Client: The target is the Holliday junction resolvase RusA, a prophage-encoded endonuclease from Allisonella, and the binder is a nanobody.

Target sequence: MKLIYEGKLPSLNELVDKGRTNRYVGARFKKRLTNKLAWIFKAQAKGKRYQEHVNIAIHCYEGSYRRDDDNVLSGACKVILDSLQVAGIIKNDSPRYVHLKPERFQSEDKSYYTVVEIEEADE

Starting design: QVQLVESGGGLVQPGGSLRLSCAASGFNISDYYLTWVRQAPGKGPEWIADILDSKVFPRDDSTKGRFTISRDNAKNTLYLQMTSLKPEDTALYYCTAVDPYTGPGPGTLRYRGPGTQVTVSS

The predicted pose of the binder on its target:
């Protein structure tokens, strides 16, 4: 199953910086973003759910070279995995059941988007 | 008082076109997750398409390319433009609205209108 978010996800540093400004502000920011993405992914999933082991590829397309790959990928993984759980698409994000494959790409049109590919795994 | 009221339904011949409207009051539709749904007699609800942040999410492949969801924020109104109508498009059409920041979990408040009937018949 393929899911797409068209937009710029916060990096790990941006998530941490929101928490340092005020922990209440940081928690509210992440929760609101997680809920919004959960609605988007639920609409695209059309009721499909995974109860068993899954492979999840998270392909982050960056519109510039300004953000470090490790910060982009870590930020995206935190928000996307939580959003998939809130949407009910996956049961949990335990490493025993979720095999995560994040990767950064450079977009050709300077846009920011993230492609999430989920498939059942036997492992 | 949050309210959604659909209009623009009616009887139409196959191949015809209709534009449905969903007028909202008590909230600003530009901030909400909006959906068109249809329900034919004896069938469950069918989710046609969603719109959030001016992005459209088609849900029903059978209406893809024939039905276009849009909104006019100045009129606080959601639209469904239907073309190339078929007898199987006969259903009650209604809109829903959700505050996207509350999440899709249990207890999420989804506003719904009473619907407008579309009947496609020779």
């Amino acid at each position: 199953m393929k899911l797409i978010y068209e937009g710029k996800l916060p990096s790990l540093n941006e998530l941490v910086d929101k928490g340092r400004t005020n922990r209440y502000v940081g928690a509210r920011f992440k929760k609101r973003l997680t809920n919004k993405l959960a609605w988007i992914f639920k609409a695209q999933a059309k009721g499909k759910r995974y109860q068993e082991h899954v492979n999840i590829a998270i392909h982050c397309y960056e519109g510039s070279y300004r953000r470090d790959d490790d910060n982009v990928l870590s930020g995206a993984c935190k928000v996307i995995l939580d959003s998939l759980q809130v949407a009910g698409i996956i049961k949990n994000d335990s490493p025993r059941y979720v095999h995560l494959k994040p990767e950064r790409f450079q977009s050709e049109d300077k846009s920011y988007y993230t492609v999430v590919e989920i498939e059942e795994a036997d492992e | 008082q949050v309210q959604l009221v659909e209009s623009g339904g009616g009887l139409v011949q196959p191949g015809g076109s209709l534009r449905l409207s969903c007028a909202a009051s008590g909230f600003n539709i530009s901030d909400y997750y909006l959906t068109w749904v249809r329900q034919a007699p004896g069938k469950g609800p069918e989710w046609i398409a969603d719109i959030l942040d001016s992005k459209v999410f088609p849900r029903d492949d059978s209406t893809k390319g024939r039905f276009t969801i849009s909104r006019d924020n100045a009129k606080n109104t959601l639209y469904l433009q239907m073309t190339s109508l078929k007898p199987e498009d006969t259903a009650l059409y209604y809109c829903t609205a959700v505050d996207p920041y509350t999440g899709p979990g249990p207890g999420t408040l989804r506003y719904r209108g009473p619907g407008t009937q579309v009947t496609v018949s020779s």

How does the nanobody sit?

Consultant: All structures and outcomes here are computed predictions, not laboratory measurements. Numbering is sequential along each chain, with no antibody scheme.

The nanobody lies against a target helix, surrounding its Trp39 with Tyr33 from CDR1 and Val98, Pro104, Thr108 and Arg110 from CDR3. In CDR2, Leu52 and Phe57 cover the target's Ile40. The binder's Asp53, Lys55 and Asp61 form salt bridges with the target's Lys36, Glu6 and Lys46, respectively.

Client: What does Y33V do in CDR1?

Consultant: It scores below the starting design. Tyr33 rests against the target's Trp39, and with valine the nanobody has no reliable placement. A short, branched side chain probably cannot replace the broad surface of a ring.

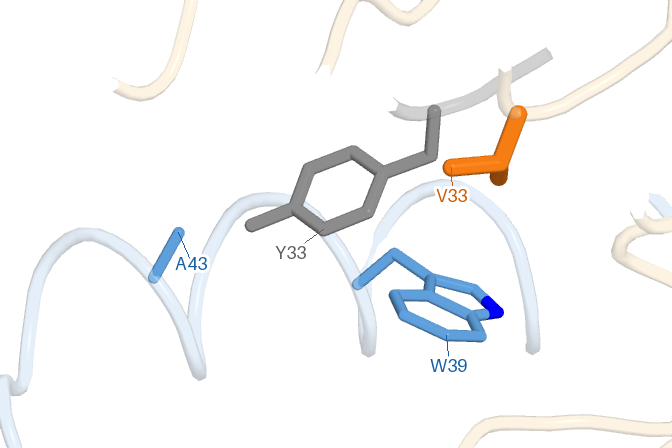
Y33V beside the target's Trp39 and Ala43, with the old side chain gray, the new one orange and target residues blue. In every panel, a dashed line is a polar contact in that particular model; a bond that most other predictions lack is treated as absent in the text.

Client: And P104I in CDR3?

Consultant: This mutant is predicted to bind worse. Pro104 nestles among the target's Ala38, Trp39, Lys42 and Val86, while the isoleucine version finds no convincing fit. Proline's compact ring may both suit that space and hold the loop in shape.

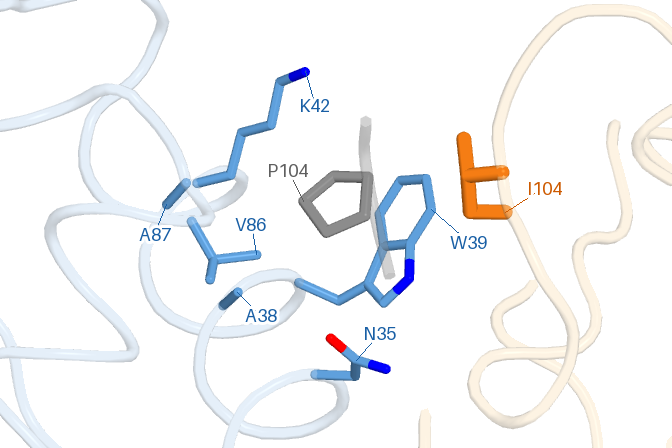
P104I laid onto the earlier pose, near the target's Ala38, Trp39, Lys42 and Val86.

Client: How does F57R fare in CDR2?

Consultant: It underperforms in silico. Phe57 lies across the target's Ile40, Ala43 and Gln44, and arginine leaves the docking uncertain. A flexible, charged chain seems poorly suited to this largely nonpolar patch.

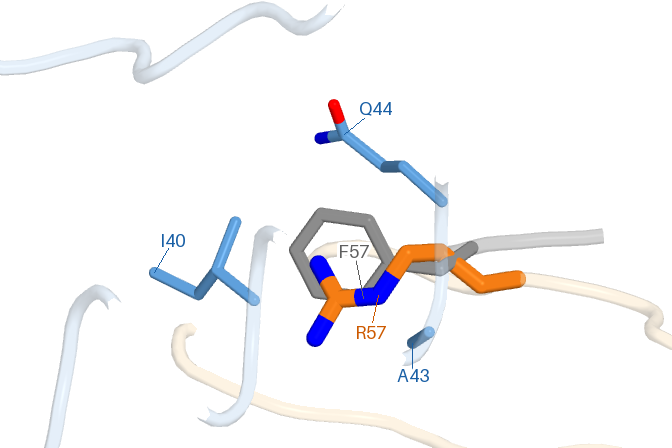
F57R with the target's Ile40, Ala43 and Gln44.

Client: What about K55I, in the same loop?

Consultant: It scores below the start. Lys55 pairs with the target's Glu6, whereas isoleucine offers neither a charge nor a side-chain hydrogen bond. That may be why no dependable complex emerges.

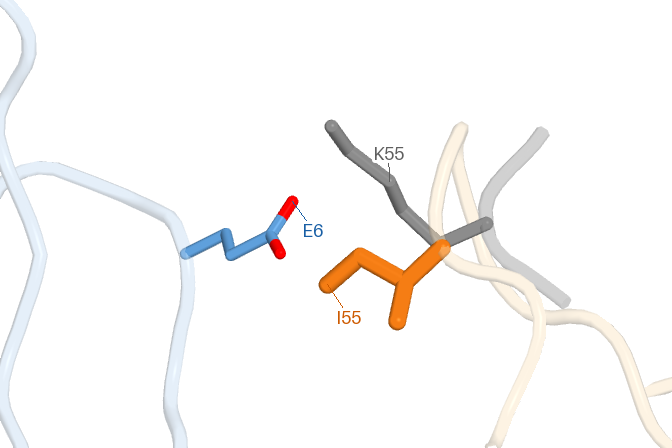
K55I next to the target's Glu6.

Client: What happens with R110F in CDR3?

Consultant: Predicted binding is worse. Arg110 leans on the target's Trp39, and the phenylalanine mutant cannot be placed with confidence. Adding a ring near the tryptophan is evidently not enough; arginine's reach or charge may matter.

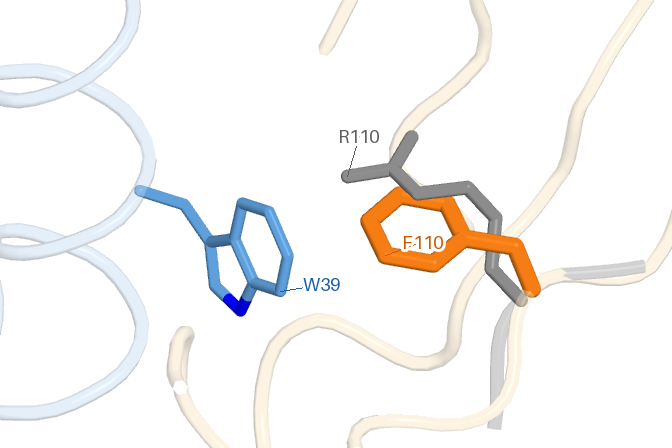
R110F beside the target's Trp39.

Client: And R59P in CDR2?

Consultant: That underperforms the start in silico. Arg59 touches the target's Ala43, and with proline the binding mode is unresolved. Proline removes a backbone hydrogen-bond donor and could distort the stretch carrying the binder's Phe57.

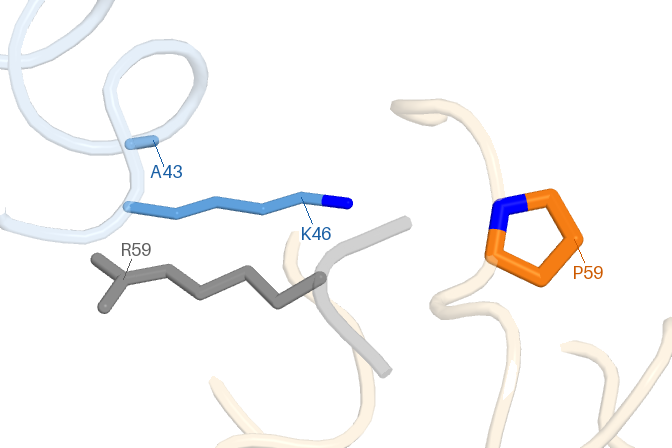
R59P overlaid on the earlier pose, with the target's Ala43 and Lys46.

Client: What if V98I, G103P and T108S come together in CDR3?

Consultant: The combination scores below the start. All three original residues meet the target's Trp39, Val98 and Thr108 through packing and Gly103 through a backbone hydrogen bond. The mutant has no trustworthy pose, and this result alone cannot separate the mutations.

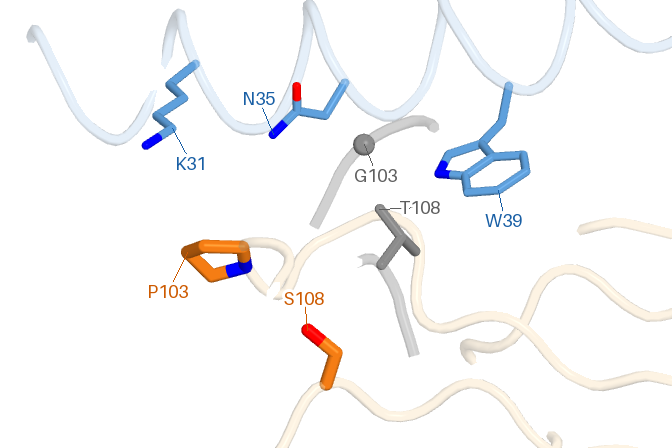
G103P and T108S laid onto the earlier pose, near the target's Lys31, Asn35 and Trp39.

Client: How about F57H, Y101L and R110K?

Consultant: Together they are predicted to bind worse. Phe57 and Arg110 normally cover the target's Ile40 patch and Trp39, while the binder's Tyr101 lies along the target's Arg32 and Lys36. With all three altered, the docking is unclear and no single mutation can be blamed.

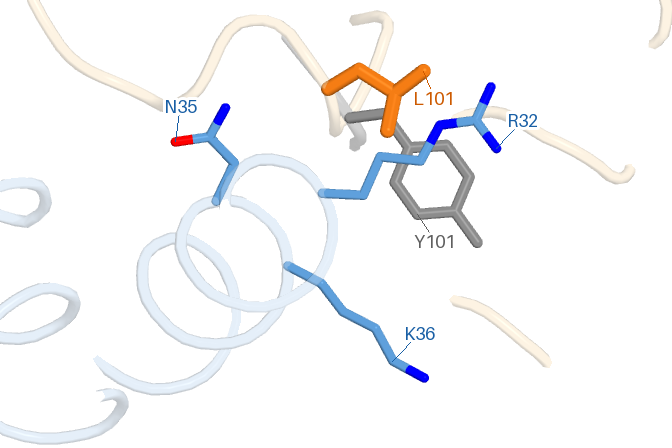
Y101L with the target's Arg32, Asn35 and Lys36.

Client: And F57W, G103Y and P104Y?

Consultant: This set underperforms in silico. Larger aromatics replace the ring over the target's Ile40 and two small residues beside its Trp39, and no reliable arrangement results. Crowding at the CDR3 turn is plausible, though unproven.

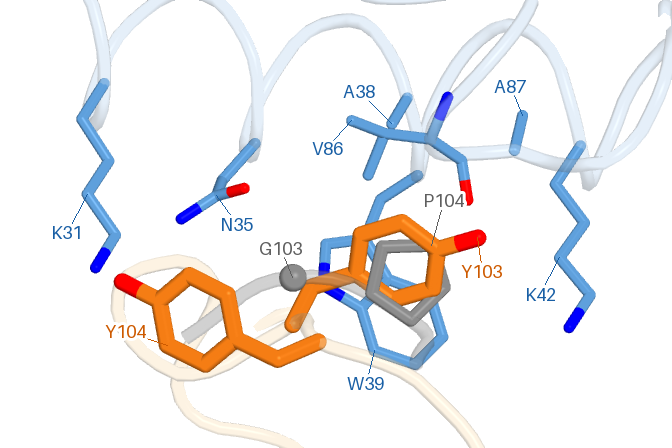
P104Y and G103Y overlaid on the earlier pose, around the target's Asn35, Trp39 and Val86.

Client: What do L52V, R59S and G103M give?

Consultant: They score below the start. Leu52, against the target's Lys36 and Ile40, and Arg59, against its Ala43, both get shorter, while Gly103 gains bulk near the target's Trp39. Lost packing or crowding could contribute, but there is no credible pose to judge from.

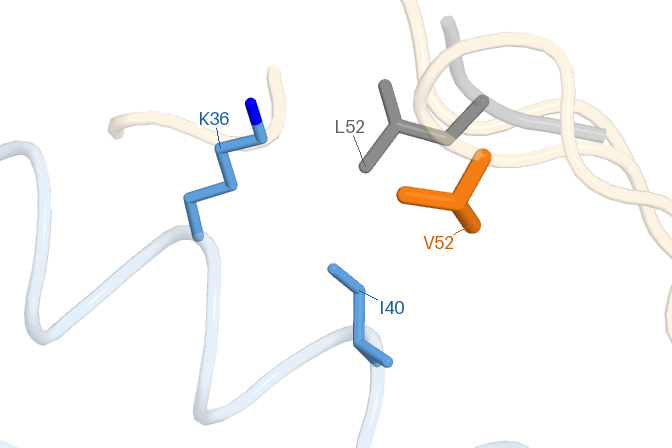
L52V beside the target's Lys36 and Ile40.

Client: What about F57K alone?

Consultant: It is predicted to bind worse. Like arginine, lysine replaces the ring over the target's Ile40, Ala43 and Gln44 with a charged chain and leaves the placement in doubt. Both results suggest that this patch prefers a nonpolar partner.

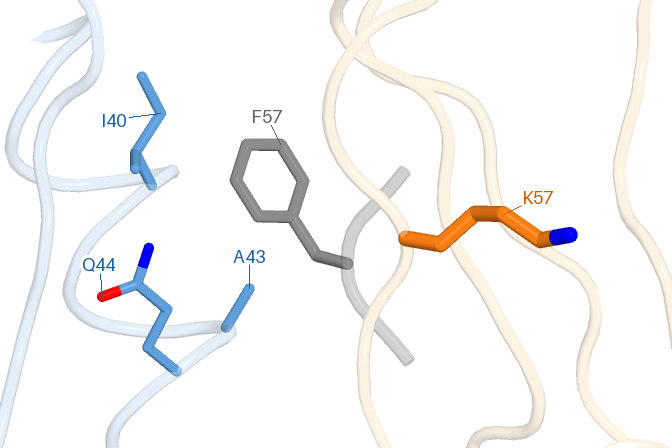
F57K laid onto the earlier pose, with the target's Ile40, Ala43 and Gln44.

Client: And G103P alone?

Consultant: It outperforms the start in silico and becomes the running best. Gly103 makes a backbone hydrogen bond to the target's Trp39; Pro103 instead rests on the target's Asn35, and the backbone of the binder's Thr102 takes over the bond. Neighboring Pro104 loses touch with the target's Val86.

Proline may stiffen the loop in a useful shape. The earlier setback with this mutation therefore seems to involve V98I, T108S or their interplay with it.

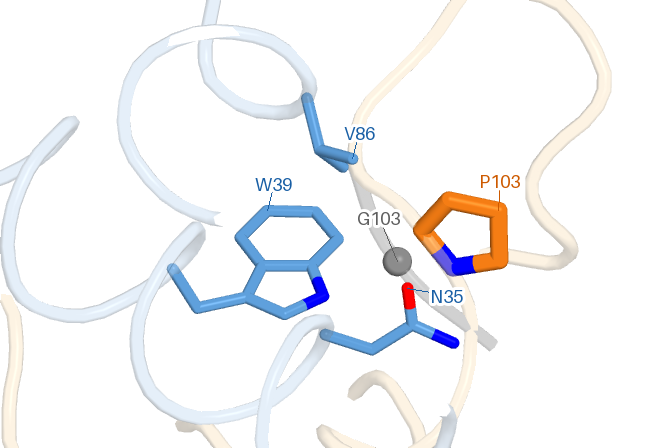
G103P with the target's Asn35, Trp39 and Val86.

Client: With Pro103 carried forward, what does P100A do in CDR3?

Consultant: It scores below the running best. Proline and alanine both make a backbone hydrogen bond to the backbone of the target's Lys36, so the contacts do not explain the drop. A looser loop is one possibility.

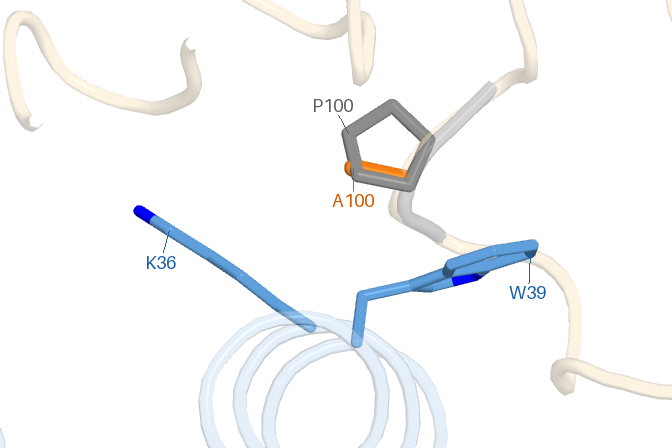
P100A near the target's Lys36 and Trp39.

Client: How does K55Q fare?

Consultant: It is predicted to bind far better, and joins G103P in the running best. Lysine's salt bridge to the target's Glu6 gives way to hydrogen bonds from Gln55 to the backbone of the target's Ile4 and Glu6, plus packing against its Tyr5 and Glu6.

Glutamine's amide can both donate and accept hydrogen bonds, which suits an exposed strand edge. Isoleucine also removes the charge but scores lower, so the gain probably comes from these bonds.

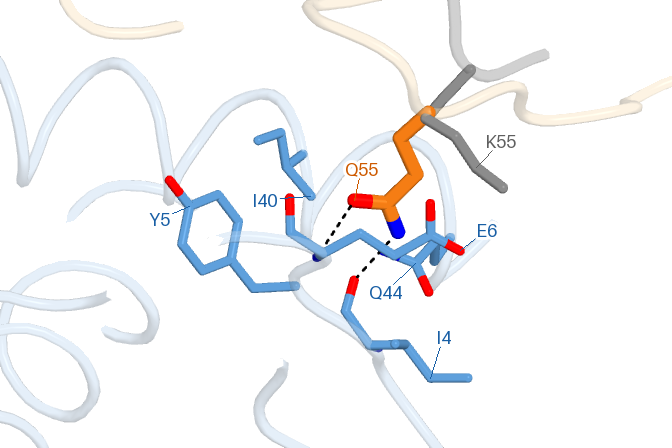
K55Q alongside the target's Ile4, Tyr5 and Glu6.

Client: What about adding Y33F, D53E and Y101S?

Consultant: This mutant scores above the running best, and all three mutations are kept. Phe33 retains tyrosine's contacts, now with the target's Trp39 and Ala43. The longer Glu53 keeps the salt bridge to the target's Lys36 and also packs against it, as the binder's Leu52 now does again.

Ser101 gives up tyrosine's contact with that lysine but adds a hydrogen bond to the target's Arg32, keeping the backbone bond to its Asn35. The credit cannot be assigned to any one change.

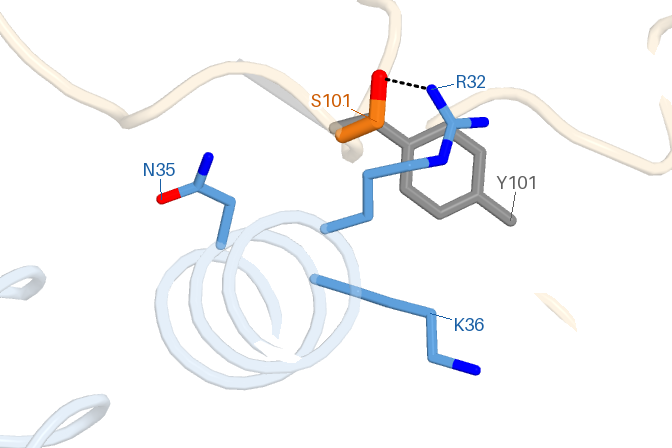
Y101S with the target's Arg32, Asn35 and Lys36.

Client: And F33V on that background?

Consultant: It underperforms in silico, so Phe33 stays. Valine still touches the target's Trp39 but no longer reaches its Ala43. The binder's Leu52 also loses the target's Lys36, and Ser101 loses its hydrogen bond to the target's Arg32. As with Y33V, a ring here appears to help seat the wider interface.

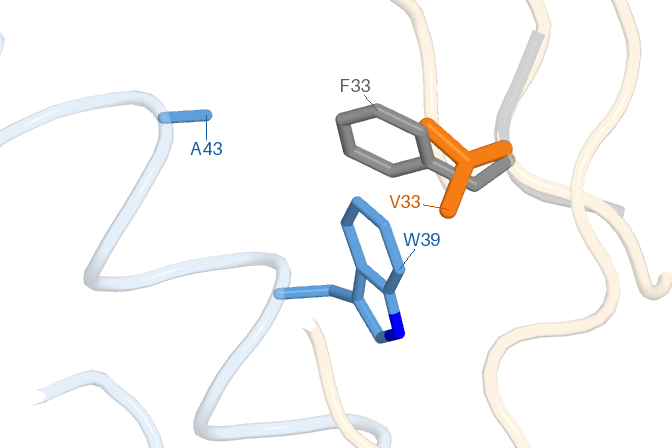
F33V beside the target's Trp39 and Ala43.

Client: What do D50T, F57Y and P100E do together?

Consultant: They are predicted to bind far worse. In the running best, Asp50 of CDR2 only grazes the target's Ala43, Phe57 covers its Ile40 patch and Pro100 sits against its Lys36. The mutant has no convincing binding mode. Burying a hydroxyl or freeing the loop might be costly, but neither is isolated here.

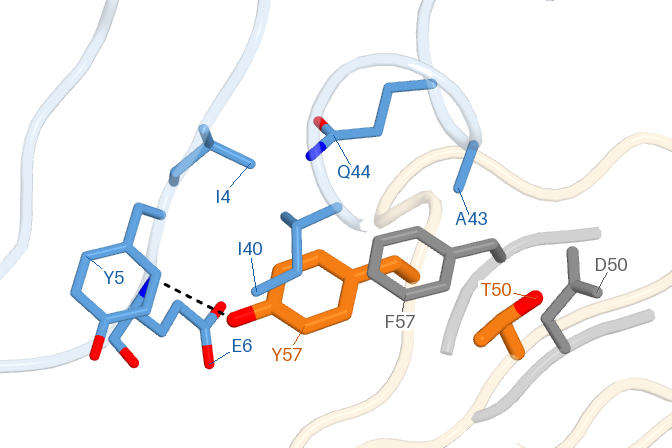
F57Y and D50T with target residues including Ile40, Ala43 and Gln44.

Client: And Q55F, T102A and P103G?

Consultant: This mutant scores far below the running best, and its position on the target is uncertain. Phenylalanine cannot make glutamine's bonds to the target strand, and glycine removes the ring resting on the target's Asn35. Both undo favorable mutations, which probably contributes. Thr102 bonds to the target's Trp39 through its backbone, so alanine's effect is unclear.

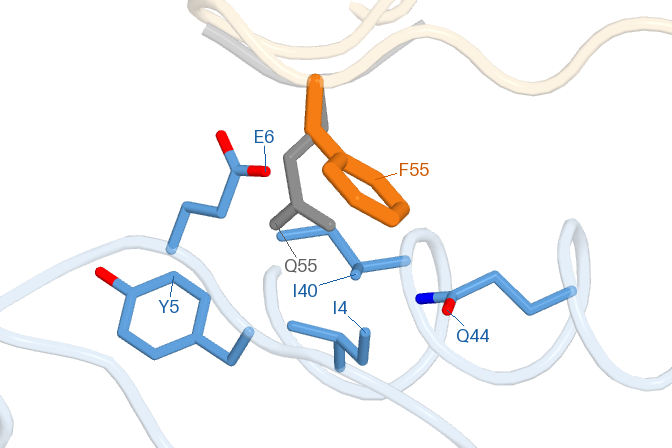
Q55F overlaid on the earlier pose, near the target's Ile4, Tyr5 and Glu6.

Client: Which design ranks highest overall?

Consultant: The one carrying Y33F, D53E, K55Q, Y101S and G103P. It is predicted to bind far better than the start, with a confidently modelled interface.

Its sequence: QVQLVESGGGLVQPGGSLRLSCAASGFNISDYFLTWVRQAPGKGPEWIADILESQVFPRDDSTKGRFTISRDNAKNTLYLQMTSLKPEDTALYYCTAVDPSTPPGPGTLRYRGPGTQVTVSS

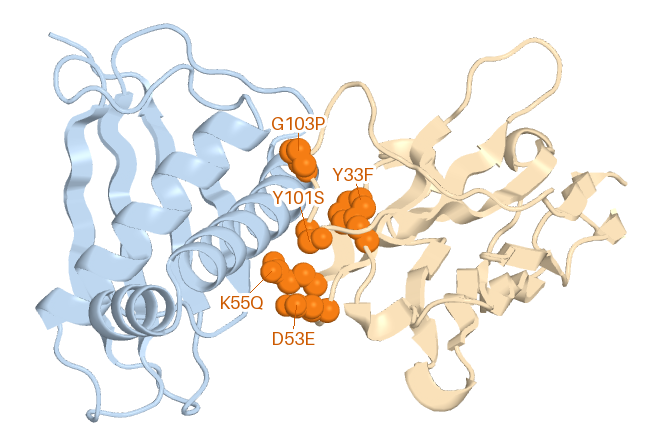
The whole final complex, with the target pale blue, the binder pale orange and side chains that differ from the start as orange spheres.

Client: So what does this target want from a binder?

Consultant: The predictions favor a close wrap around the target's Trp39, made by an aromatic at binder position 33 together with Val98, Pro104 and Thr108. Prolines at 100, 103 and 104 are preferred, probably because they shape CDR3 against the helix. The target's Ile40 patch suits the binder's nonpolar Leu52 and Phe57, and its strand edge suits an amide at binder position 55, the largest single gain. The binder's Glu53 and Ser101 offer acidic and small polar partners to the target's Lys36 and Arg32, though they are supported only in combination with Phe33.

The predictions disfavor valine at binder position 33, a positive charge at 57, a hydrophobic side chain at 55, proline at 59, phenylalanine at 110 and replacing the CDR3 prolines. Whether any of these designs really binds remains unknown.